The surface we set out to cover was a long, mostly helical face, with a strip of phenylalanines, leucines and isoleucines bordered by charged and polar side chains. It belonged to a WXG100 family type VII secretion target from Eubacterium.

Our target was: MAIGGNIGISSEVLQEKASQFGAKAEEFESLVGEMRNMVNSLEEGWAGNAFQSFVTQFEGLEPSFNATRDLIIQIQQALINAEASYTEFDQQMASAGR

We began with this 79-residue minibinder: MKKKKKKKSEFEELREELEKLFKKLPGDDFDEVLDAALDAIIKALDAFKKGQKPSEESFKTFQEALKEVLEEIEKKLEE

In silico complex, binder last:
């Protein structure tokens, strides 16, 4: 048992979850980027009702997508910080055993 | 009610699962909260990739659930 004496899943699980949250934040960012590329491509020579409707929808959703990605990144960072704290505490406990 | 398709949106299922887990928080199920949040994010991404658009209410509920997960993690770091 590396930490907590419960299941060792605190440190290793935190690392796995942090990685998974980071990967999902990247997926959100990619979706926003694909939508932004579509808007930019259509703007180059096209202005119509369908384009205007798509741009309006994208502009309405983009802040929400970015806010969601930022929340996921904050969760990832918090998990990284928690994992680092467990590792530091564990090393201190090993040293204190003297 | 002609289009009543009783199919809960993926965001409504997420909200219900997170509410159950938040009620269990005094029970040391932090891993389950993280797993539920990840599963919800995966389902939301899948819905967006399929072109499904959640209601603003469901999306806001999803964001609020993520904020609660973040706050819980930060609280444990302060302890």
């Amino acid at each position: 048992m590396a930490i907590g004496g419960n299941i060792g899943i605190s440190s290793e699980v935190l690392q796995e979850k942090a990685s998974q949250f980071g990967a999902k934040a990247e997926e959100f960012e990619s979706l926003v980027g694909e939508m932004r590329n579509m808007v930019n491509s259509l703007e180059e020579g096209w202005a119509g009702n369908a384009f205007q409707s798509f741009v309006t929808q994208f502009e309405g959703l983009e802040p929400s997508f970015n806010a969601t990605r930022d929340l996921i990144i904050q969760i990832q960072q918090a998990l990284i910080n928690a994992e680092a704290s467990y590792t530091e505490f564990d090393q201190q406990m090993a040293s204190a055993g003297r | 009610m002609k289009k009543k398709k009783k199919k809960k949106s993926e965001f409504e299922e997420l909200r219900e699962e997170l509410e159950k887990l938040f009620k269990k928080l005094p029970g040391d199920d932090f891993d389950e909260v993280l797993d539920a949040a990840l599963d919800a994010i995966i389902k939301a991404l899948d819905a967006f990739k399929k072109g499904q658009k959640p209601s603003e209410e469901s999306f806001k509920t999803f964001q609020e659930a993520l904020k609660e997960v973040l706050e819980e993690i930060e609280k444990k770091l302060e302890e």

Every verdict on binding came from assessing predicted structures, so neither structures nor outcomes were measured.

The binder's second helix lay along target Phe21, Phe28 and Leu31, and its third along target Thr68, Leu71 and Ile75. A script made each candidate by editing the incumbent, the best binder so far.

## Candidate 1

For the Phe62→Trp, Leu66→Asn variant, predicted binding deteriorated sharply. Binder Phe62 had rested on target Thr68, and Leu66 on target Leu71 and Ile75. Asparagine plausibly suited that greasy patch poorly, but no reliable pose emerged to check. We kept the starting design.

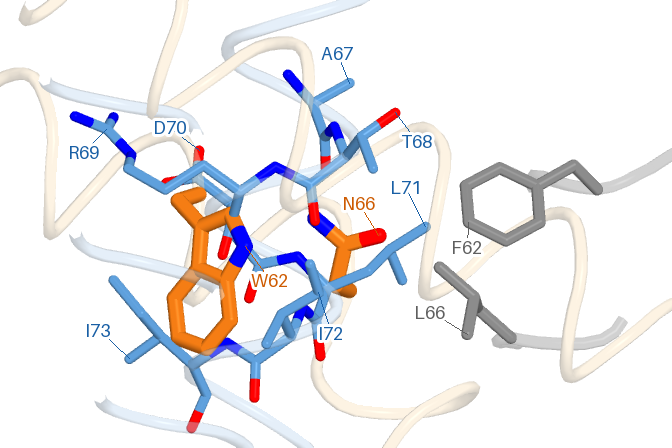
Phe62→Trp and Leu66→Asn overlaid on the earlier pose near target Thr68 and Leu71, with old side chains gray, new ones orange and target residues blue. Each close-up shows one of several predicted models, with close polar atoms joined by dashes; the text goes by what most predictions agree on, which may be fewer bonds.

## Candidate 2

The predicted effect of Phe48→Leu and Phe59→Gln was strongly negative. Binder Phe48 had met target Phe28, Leu31 and Phe65, while Phe59 touched target Ser64. The variant could not be placed confidently, and neither edit could be blamed alone.

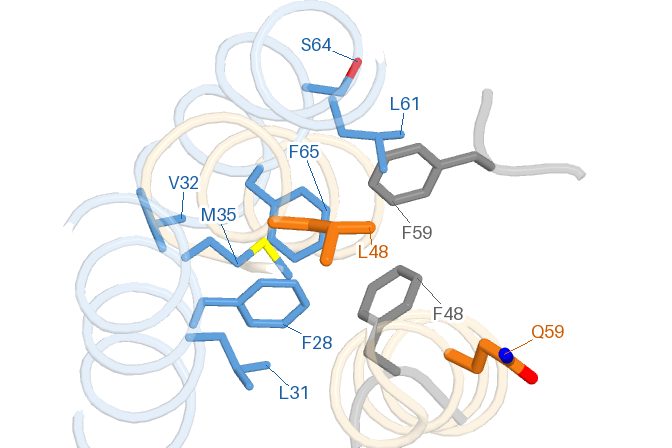
Phe48→Leu and Phe59→Gln overlaid near target Phe28, Ser64 and Phe65.

## Candidate 3

After Phe48→Leu, Gln63→Ile and Lys67→Glu, the binder was expected to bind more loosely. Its Gln63 had hydrogen-bonded to target Thr68 and the backbone of target Ser64. The new pose was uncertain, but isoleucine's side chain could supply neither bond.

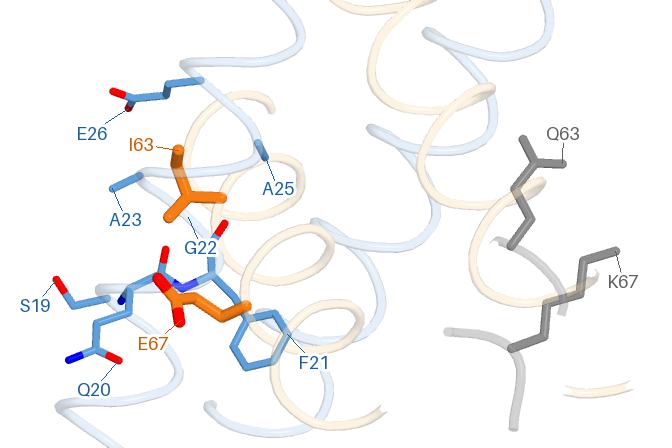
Gln63→Ile and Lys67→Glu overlaid on the earlier pose, with target Gln20 and Phe21 drawn.

## Candidate 4

With Asp31→Trp, Leu38→Lys and Leu45→Ser, modelled binding deteriorated. Binder Leu38 had covered target Gln20 and Phe21, and Leu45 target Lys24, Glu27 and Phe28. Losing that nonpolar cover may explain why no convincing complex appeared.

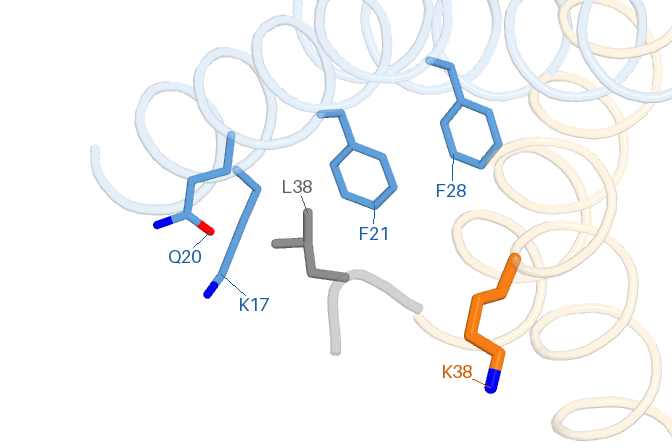
Leu38→Lys overlaid near target Gln20 and Phe21.

## Candidate 5

The computed effect of Asp35→Gly, Leu70→Arg and Leu77→Tyr was heavily negative, leaving the pose unresolved. Glycine removed the charge that had paired with target Lys17, and arginine replaced a leucine lying against target Gln74 and Ile75. Either could have hurt.

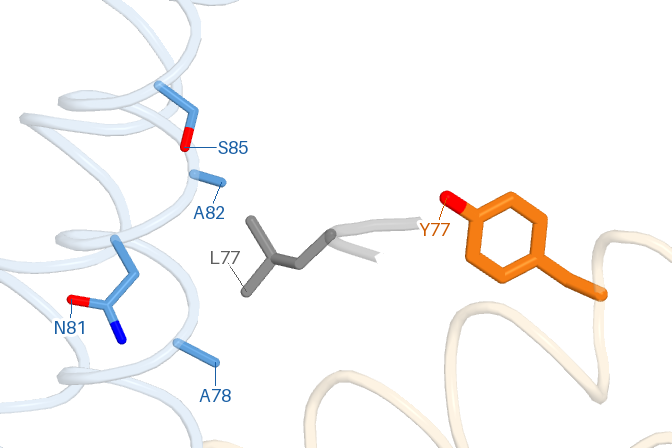
Leu77→Tyr overlaid near target Asn81 and Ala82.

## Candidate 6

After Leu34→Ile, Asp35→Asn and Leu66→Glu, the predicted grip was far looser, with no dependable pose. The salt bridge to target Lys17 again lost its acid, and burying glutamate against target Leu71 and Ile75 would presumably have been costly.

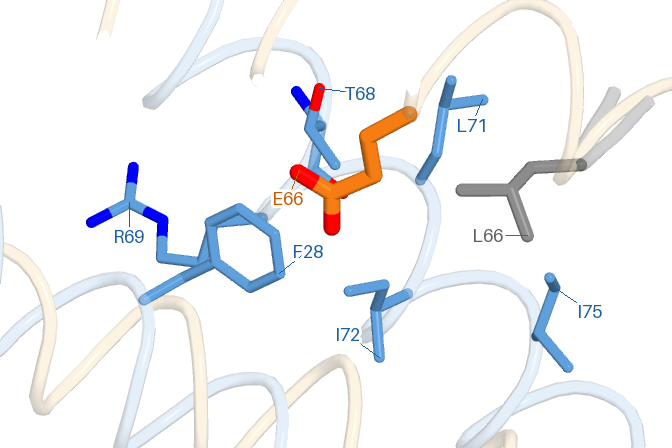
Leu66→Glu overlaid near target Leu71 and Ile75.

## Candidate 7

For Ala37→His, Phe48→Leu and Leu70→His, predicted binding declined. Binder Ala37 had sat against target Phe21, and Leu70 against target Gln74 and Ile75. Polar rings may have fitted poorly there, though the structure was too uncertain to tell.

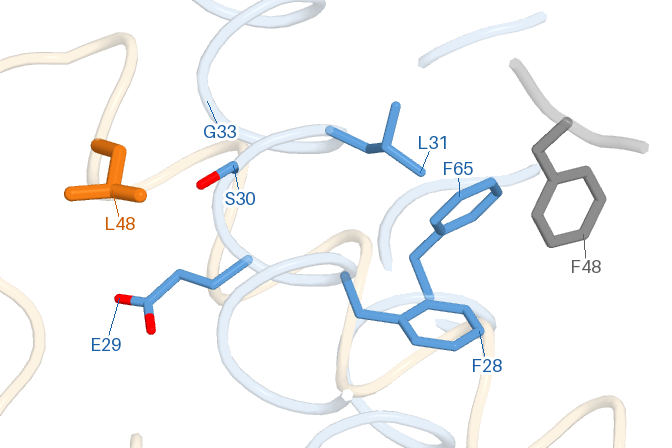
Phe48→Leu overlaid near target Phe28 and Leu31.

## Candidate 8

The modelled effect of Ala37→Met and Gln63→His was negative. Methionine may have crowded target Phe21, and histidine may have missed glutamine's hydrogen bonds, but we had no trustworthy pose to inspect.

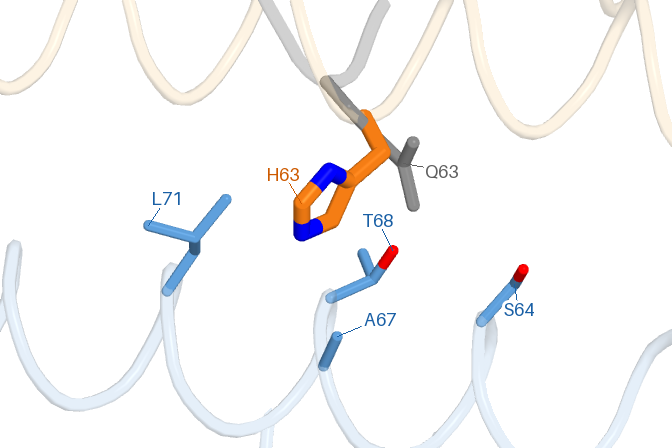
Gln63→His beside target Ser64 and Thr68.

## Candidate 9

After Asp31→Asn, Phe59→Ser and Leu66→Gln, binding was predicted to be much looser, and placement was unclear. Two hydrophobic binder residues facing target Ser64, Leu71 and Ile75 had turned polar, probably undermining the third helix's hold.

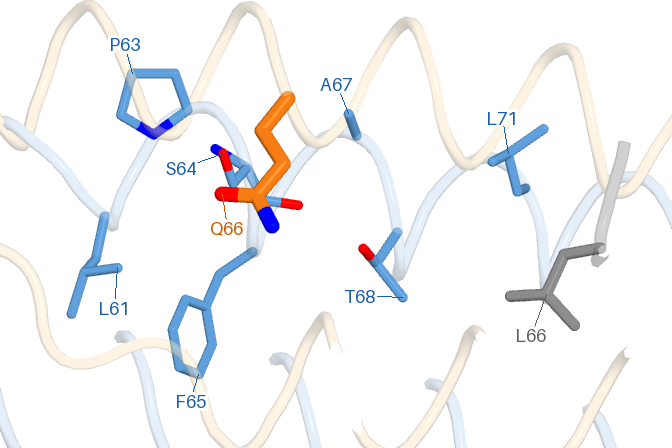
Leu66→Gln overlaid near target Thr68 and Leu71.

## Candidate 10

For the Lys67→Tyr, Val69→Ser variant, computed binding weakened. The old residues had touched target Leu71 and Ile75 respectively. Serine perhaps covered that isoleucine less well, though the new contacts could not be established.

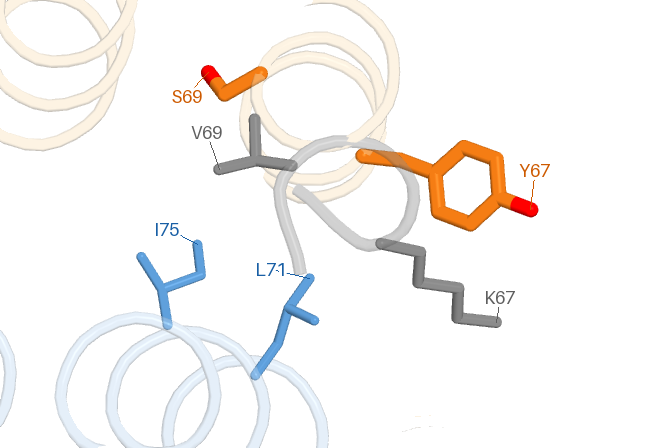
Lys67→Tyr and Val69→Ser beside target Leu71 and Ile75.

## Candidate 11

The expected effect of Leu34→Met, Leu45→Asn and Phe59→Met was severely negative. Asparagine in place of the leucine against target Phe28 was a plausible culprit, but without a credible pose that remained a guess. The starting design was still the incumbent.

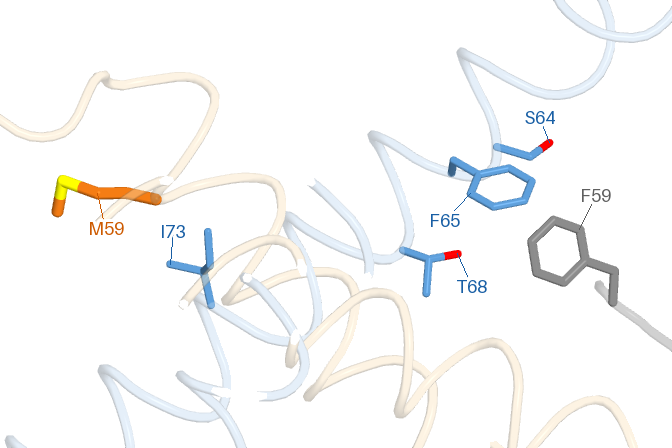
Phe59→Met overlaid near target Ser64 and Phe65.

## Candidate 12

After Asp31→Glu and Lys53→Leu, the binder was predicted to bind tighter. In the binder's loop, Lys53 had only grazed target Gln57. Leucine nestled among target Met35, Phe54, Gln57, Phe58 and Phe65, with a backbone hydrogen bond to that glutamine, and binder Pro54 gained contact with target Leu61.

Meanwhile, binder Glu31 settled against target Ile9, Val13 and Lys17, where the shorter aspartate had hardly reached. Filling the aromatic pocket looked important, though both edits could have helped. This became the incumbent.

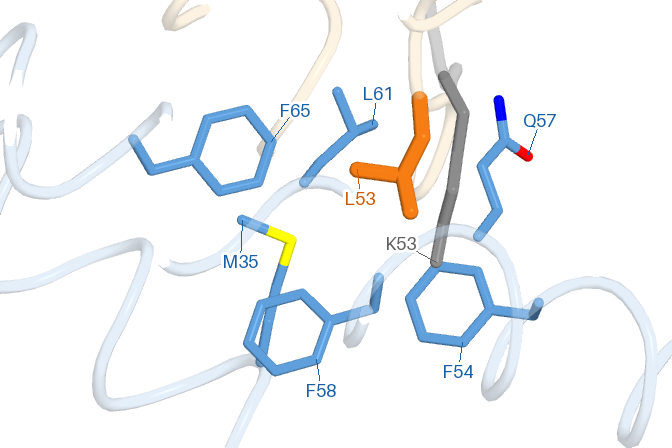
Lys53→Leu among target Met35, Phe54, Phe58 and Phe65, with the old binder laid onto the new pose.

## Candidate 13

For Leu38→Ile, Leu53→Tyr and Pro54→Val, predicted binding fell steeply. Binder Ile38 kept leucine's partners, but Tyr53 made no lasting contact and Val54 merely brushed target Leu61. Tyrosine may have been too large for the pocket, or the loop may have needed proline's stiffness.

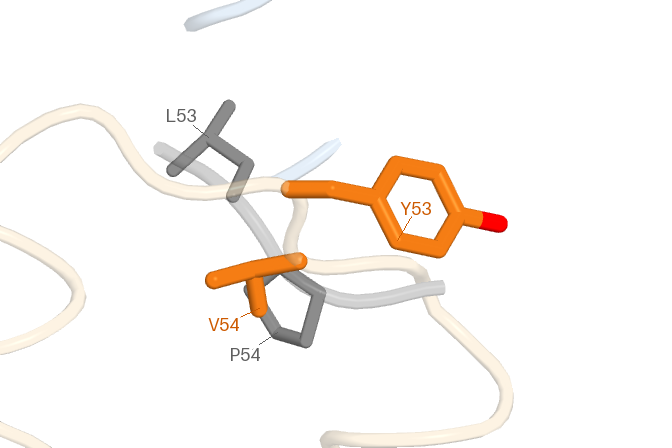
Leu53→Tyr and Pro54→Val, with the old binder laid onto the new pose and no target residue near enough to draw.

## Candidate 14

The computed effect of Phe30→Trp, Leu45→Lys and Glu79→Arg was strongly negative. Binder Lys45 gained a salt bridge to target Glu27, but left target Phe28 and approached the like charge of target Lys24. Binder Trp30 also lost target Ile7. Apparently the new bridge could not repay those costs.

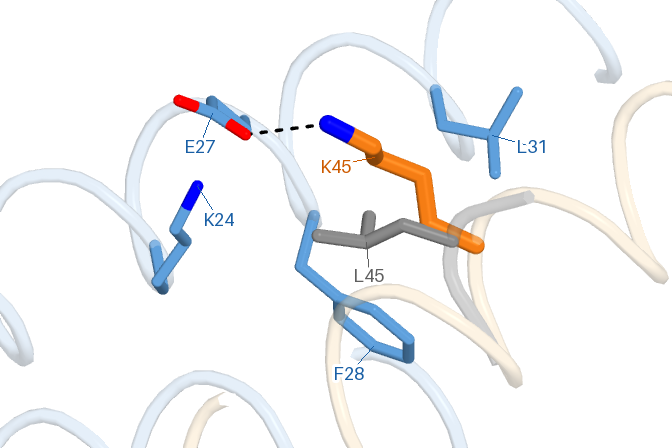
Leu45→Lys beside target Lys24, Glu27 and Phe28.

## Candidate 15

After Lys49→Tyr and Glu56→Lys, the binder was expected to bind about as before. Its position 49 still leaned on target Leu31, and position 56 touched target Gly60 as well as Leu61. With so little changed, candidate 12 remained the incumbent.

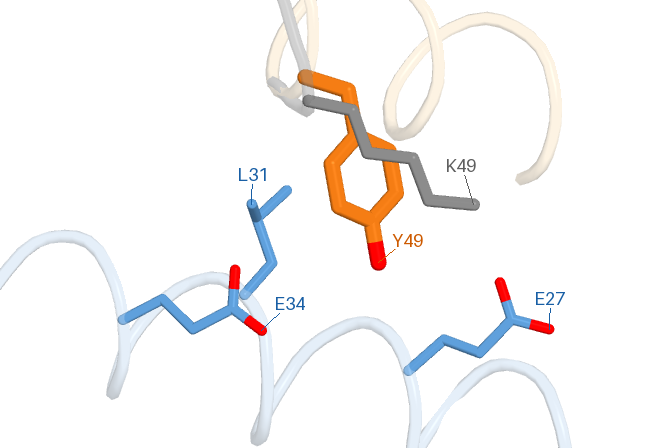
Lys49→Tyr beside target Glu27, Leu31 and Glu34.

## Candidate 16

For Arg15→Lys, Phe30→Leu and Phe59→Leu, modelled binding improved. Binder position 15 made no steady contact either way. Both leucines touched less than the rings had: Leu30 kept target Ile7 but lost Ile9, and Leu59 kept only target Ser64 and Phe65.

However, binder Pro54 now met target Phe65, and binder Gln63 pressed against target Thr68 and Leu71. Smaller side chains perhaps let their neighbours settle closer. All three edits were carried forward.

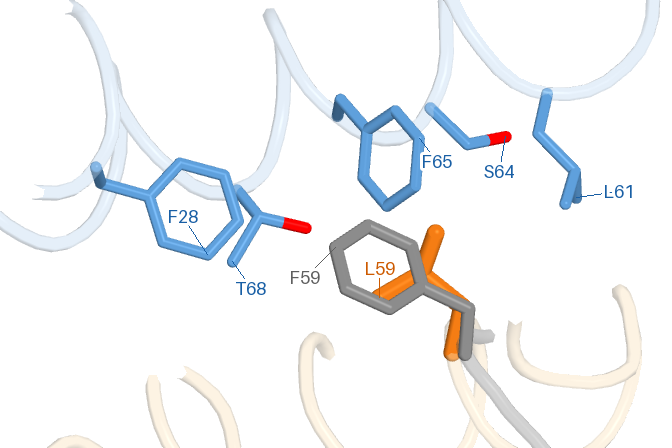
Phe59→Leu beside target Phe28, Ser64 and Phe65.

## Candidate 17

The predicted effect of Leu38→His, Gln63→Glu and Leu70→Gln was sharply negative, with no reliable pose. Leucines covering target Phe21 and Ile75 became polar, and glutamate could not donate a hydrogen bond to the backbone of target Ser64. Any of these might have mattered.

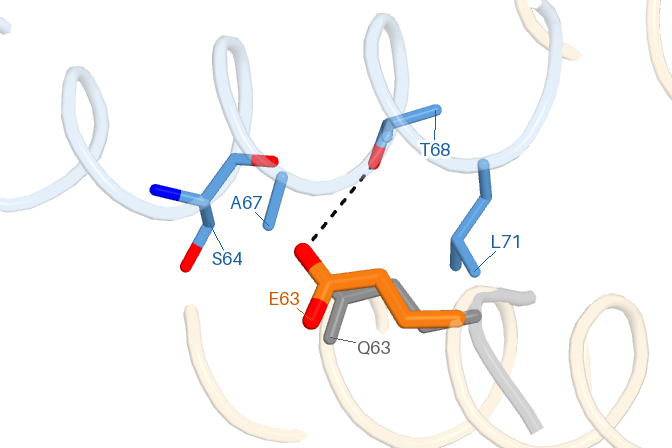
Gln63→Glu beside target Ser64 and Thr68.

## Candidate 18

After Leu38→Arg, Ile42→Val and Leu66→Thr, computed binding was far looser. The original residues had covered target Phe21, Lys24, Leu71 and Ile75. Charged or shorter replacements probably eroded that packing, although the resulting arrangement was uncertain.

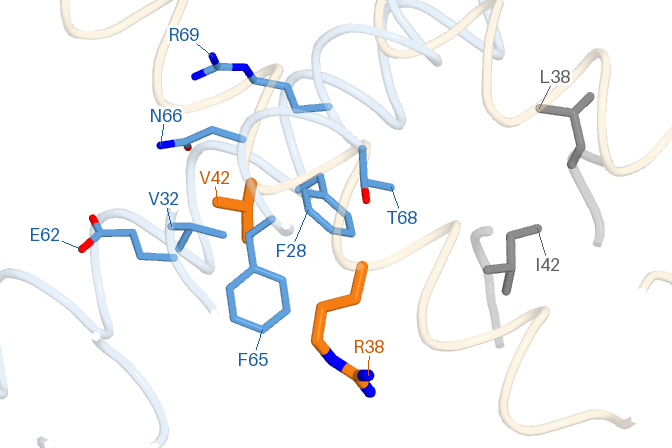
Leu38→Arg and Ile42→Val overlaid on the earlier pose, with target Phe28 and Phe65 drawn.

## Candidate 19

For Phe48→Leu, Glu56→Lys and Lys67→Gln, predicted binding improved over candidate 16. Binder Leu48 retained target Phe28 and Phe65 and added Leu31. Binder Lys56 lay against target Gly60 and Leu61, where glutamate had scarcely touched, while Gln67 eased away from target Leu71.

Phe48→Leu had appeared in three losing candidates, so their other edits or the earlier background may have been responsible. No single edit could claim this gain, and we kept all three.

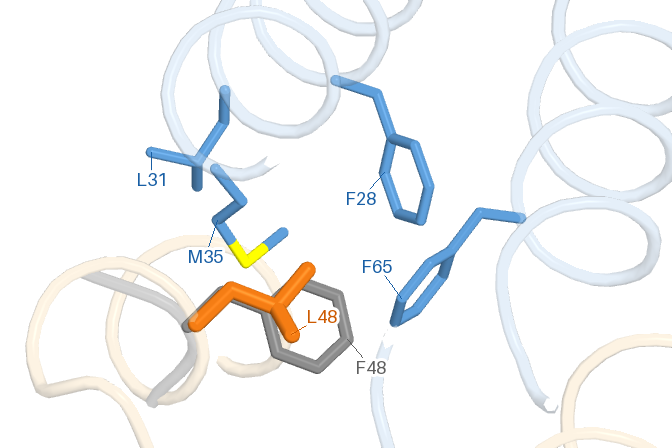
Phe48→Leu beside target Phe28, Leu31 and Phe65.

## What the predictions favored

Candidate 19 was the best overall, with far better predicted binding than the start. It carried Arg15→Lys, Phe30→Leu, Asp31→Glu, Phe48→Leu, Lys53→Leu, Glu56→Lys, Phe59→Leu and Lys67→Gln.

Its sequence was: MKKKKKKKSEFEELKEELEKLFKKLPGDDLEEVLDAALDAIIKALDALKKGQLPSKESLKTFQEALQEVLEEIEKKLEE

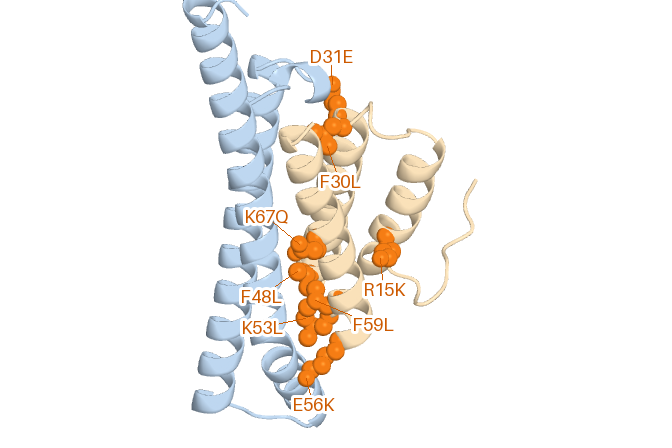
The final complex, with the target pale blue, the binder pale orange and side chains that differ from the start as orange spheres.

Edits always came in groups, so our lessons about single positions were inferences. The predictions favored a continuous hydrophobic face: binder Leu34, Ala37, Leu38 and Ile41 around target Phe21, binder Leu45 and Leu48 on target Phe28, and binder Leu66, Val69 and Leu70 around target Ile75. They favored extending it with binder Leu53 and Pro54 at the aromatic pocket, and leucine sufficed at binder positions 30, 48 and 59. The preferred polar anchors were binder Asp35 opposite target Lys17, and binder Gln63 bonding to target Ser64 and Thr68.

The things to avoid, by these predictions, were polar or charged replacements at binder positions 38, 45, 66 and 70, extra bulk at 37, tyrosine with valine at 53 and 54, and the loss of either polar anchor.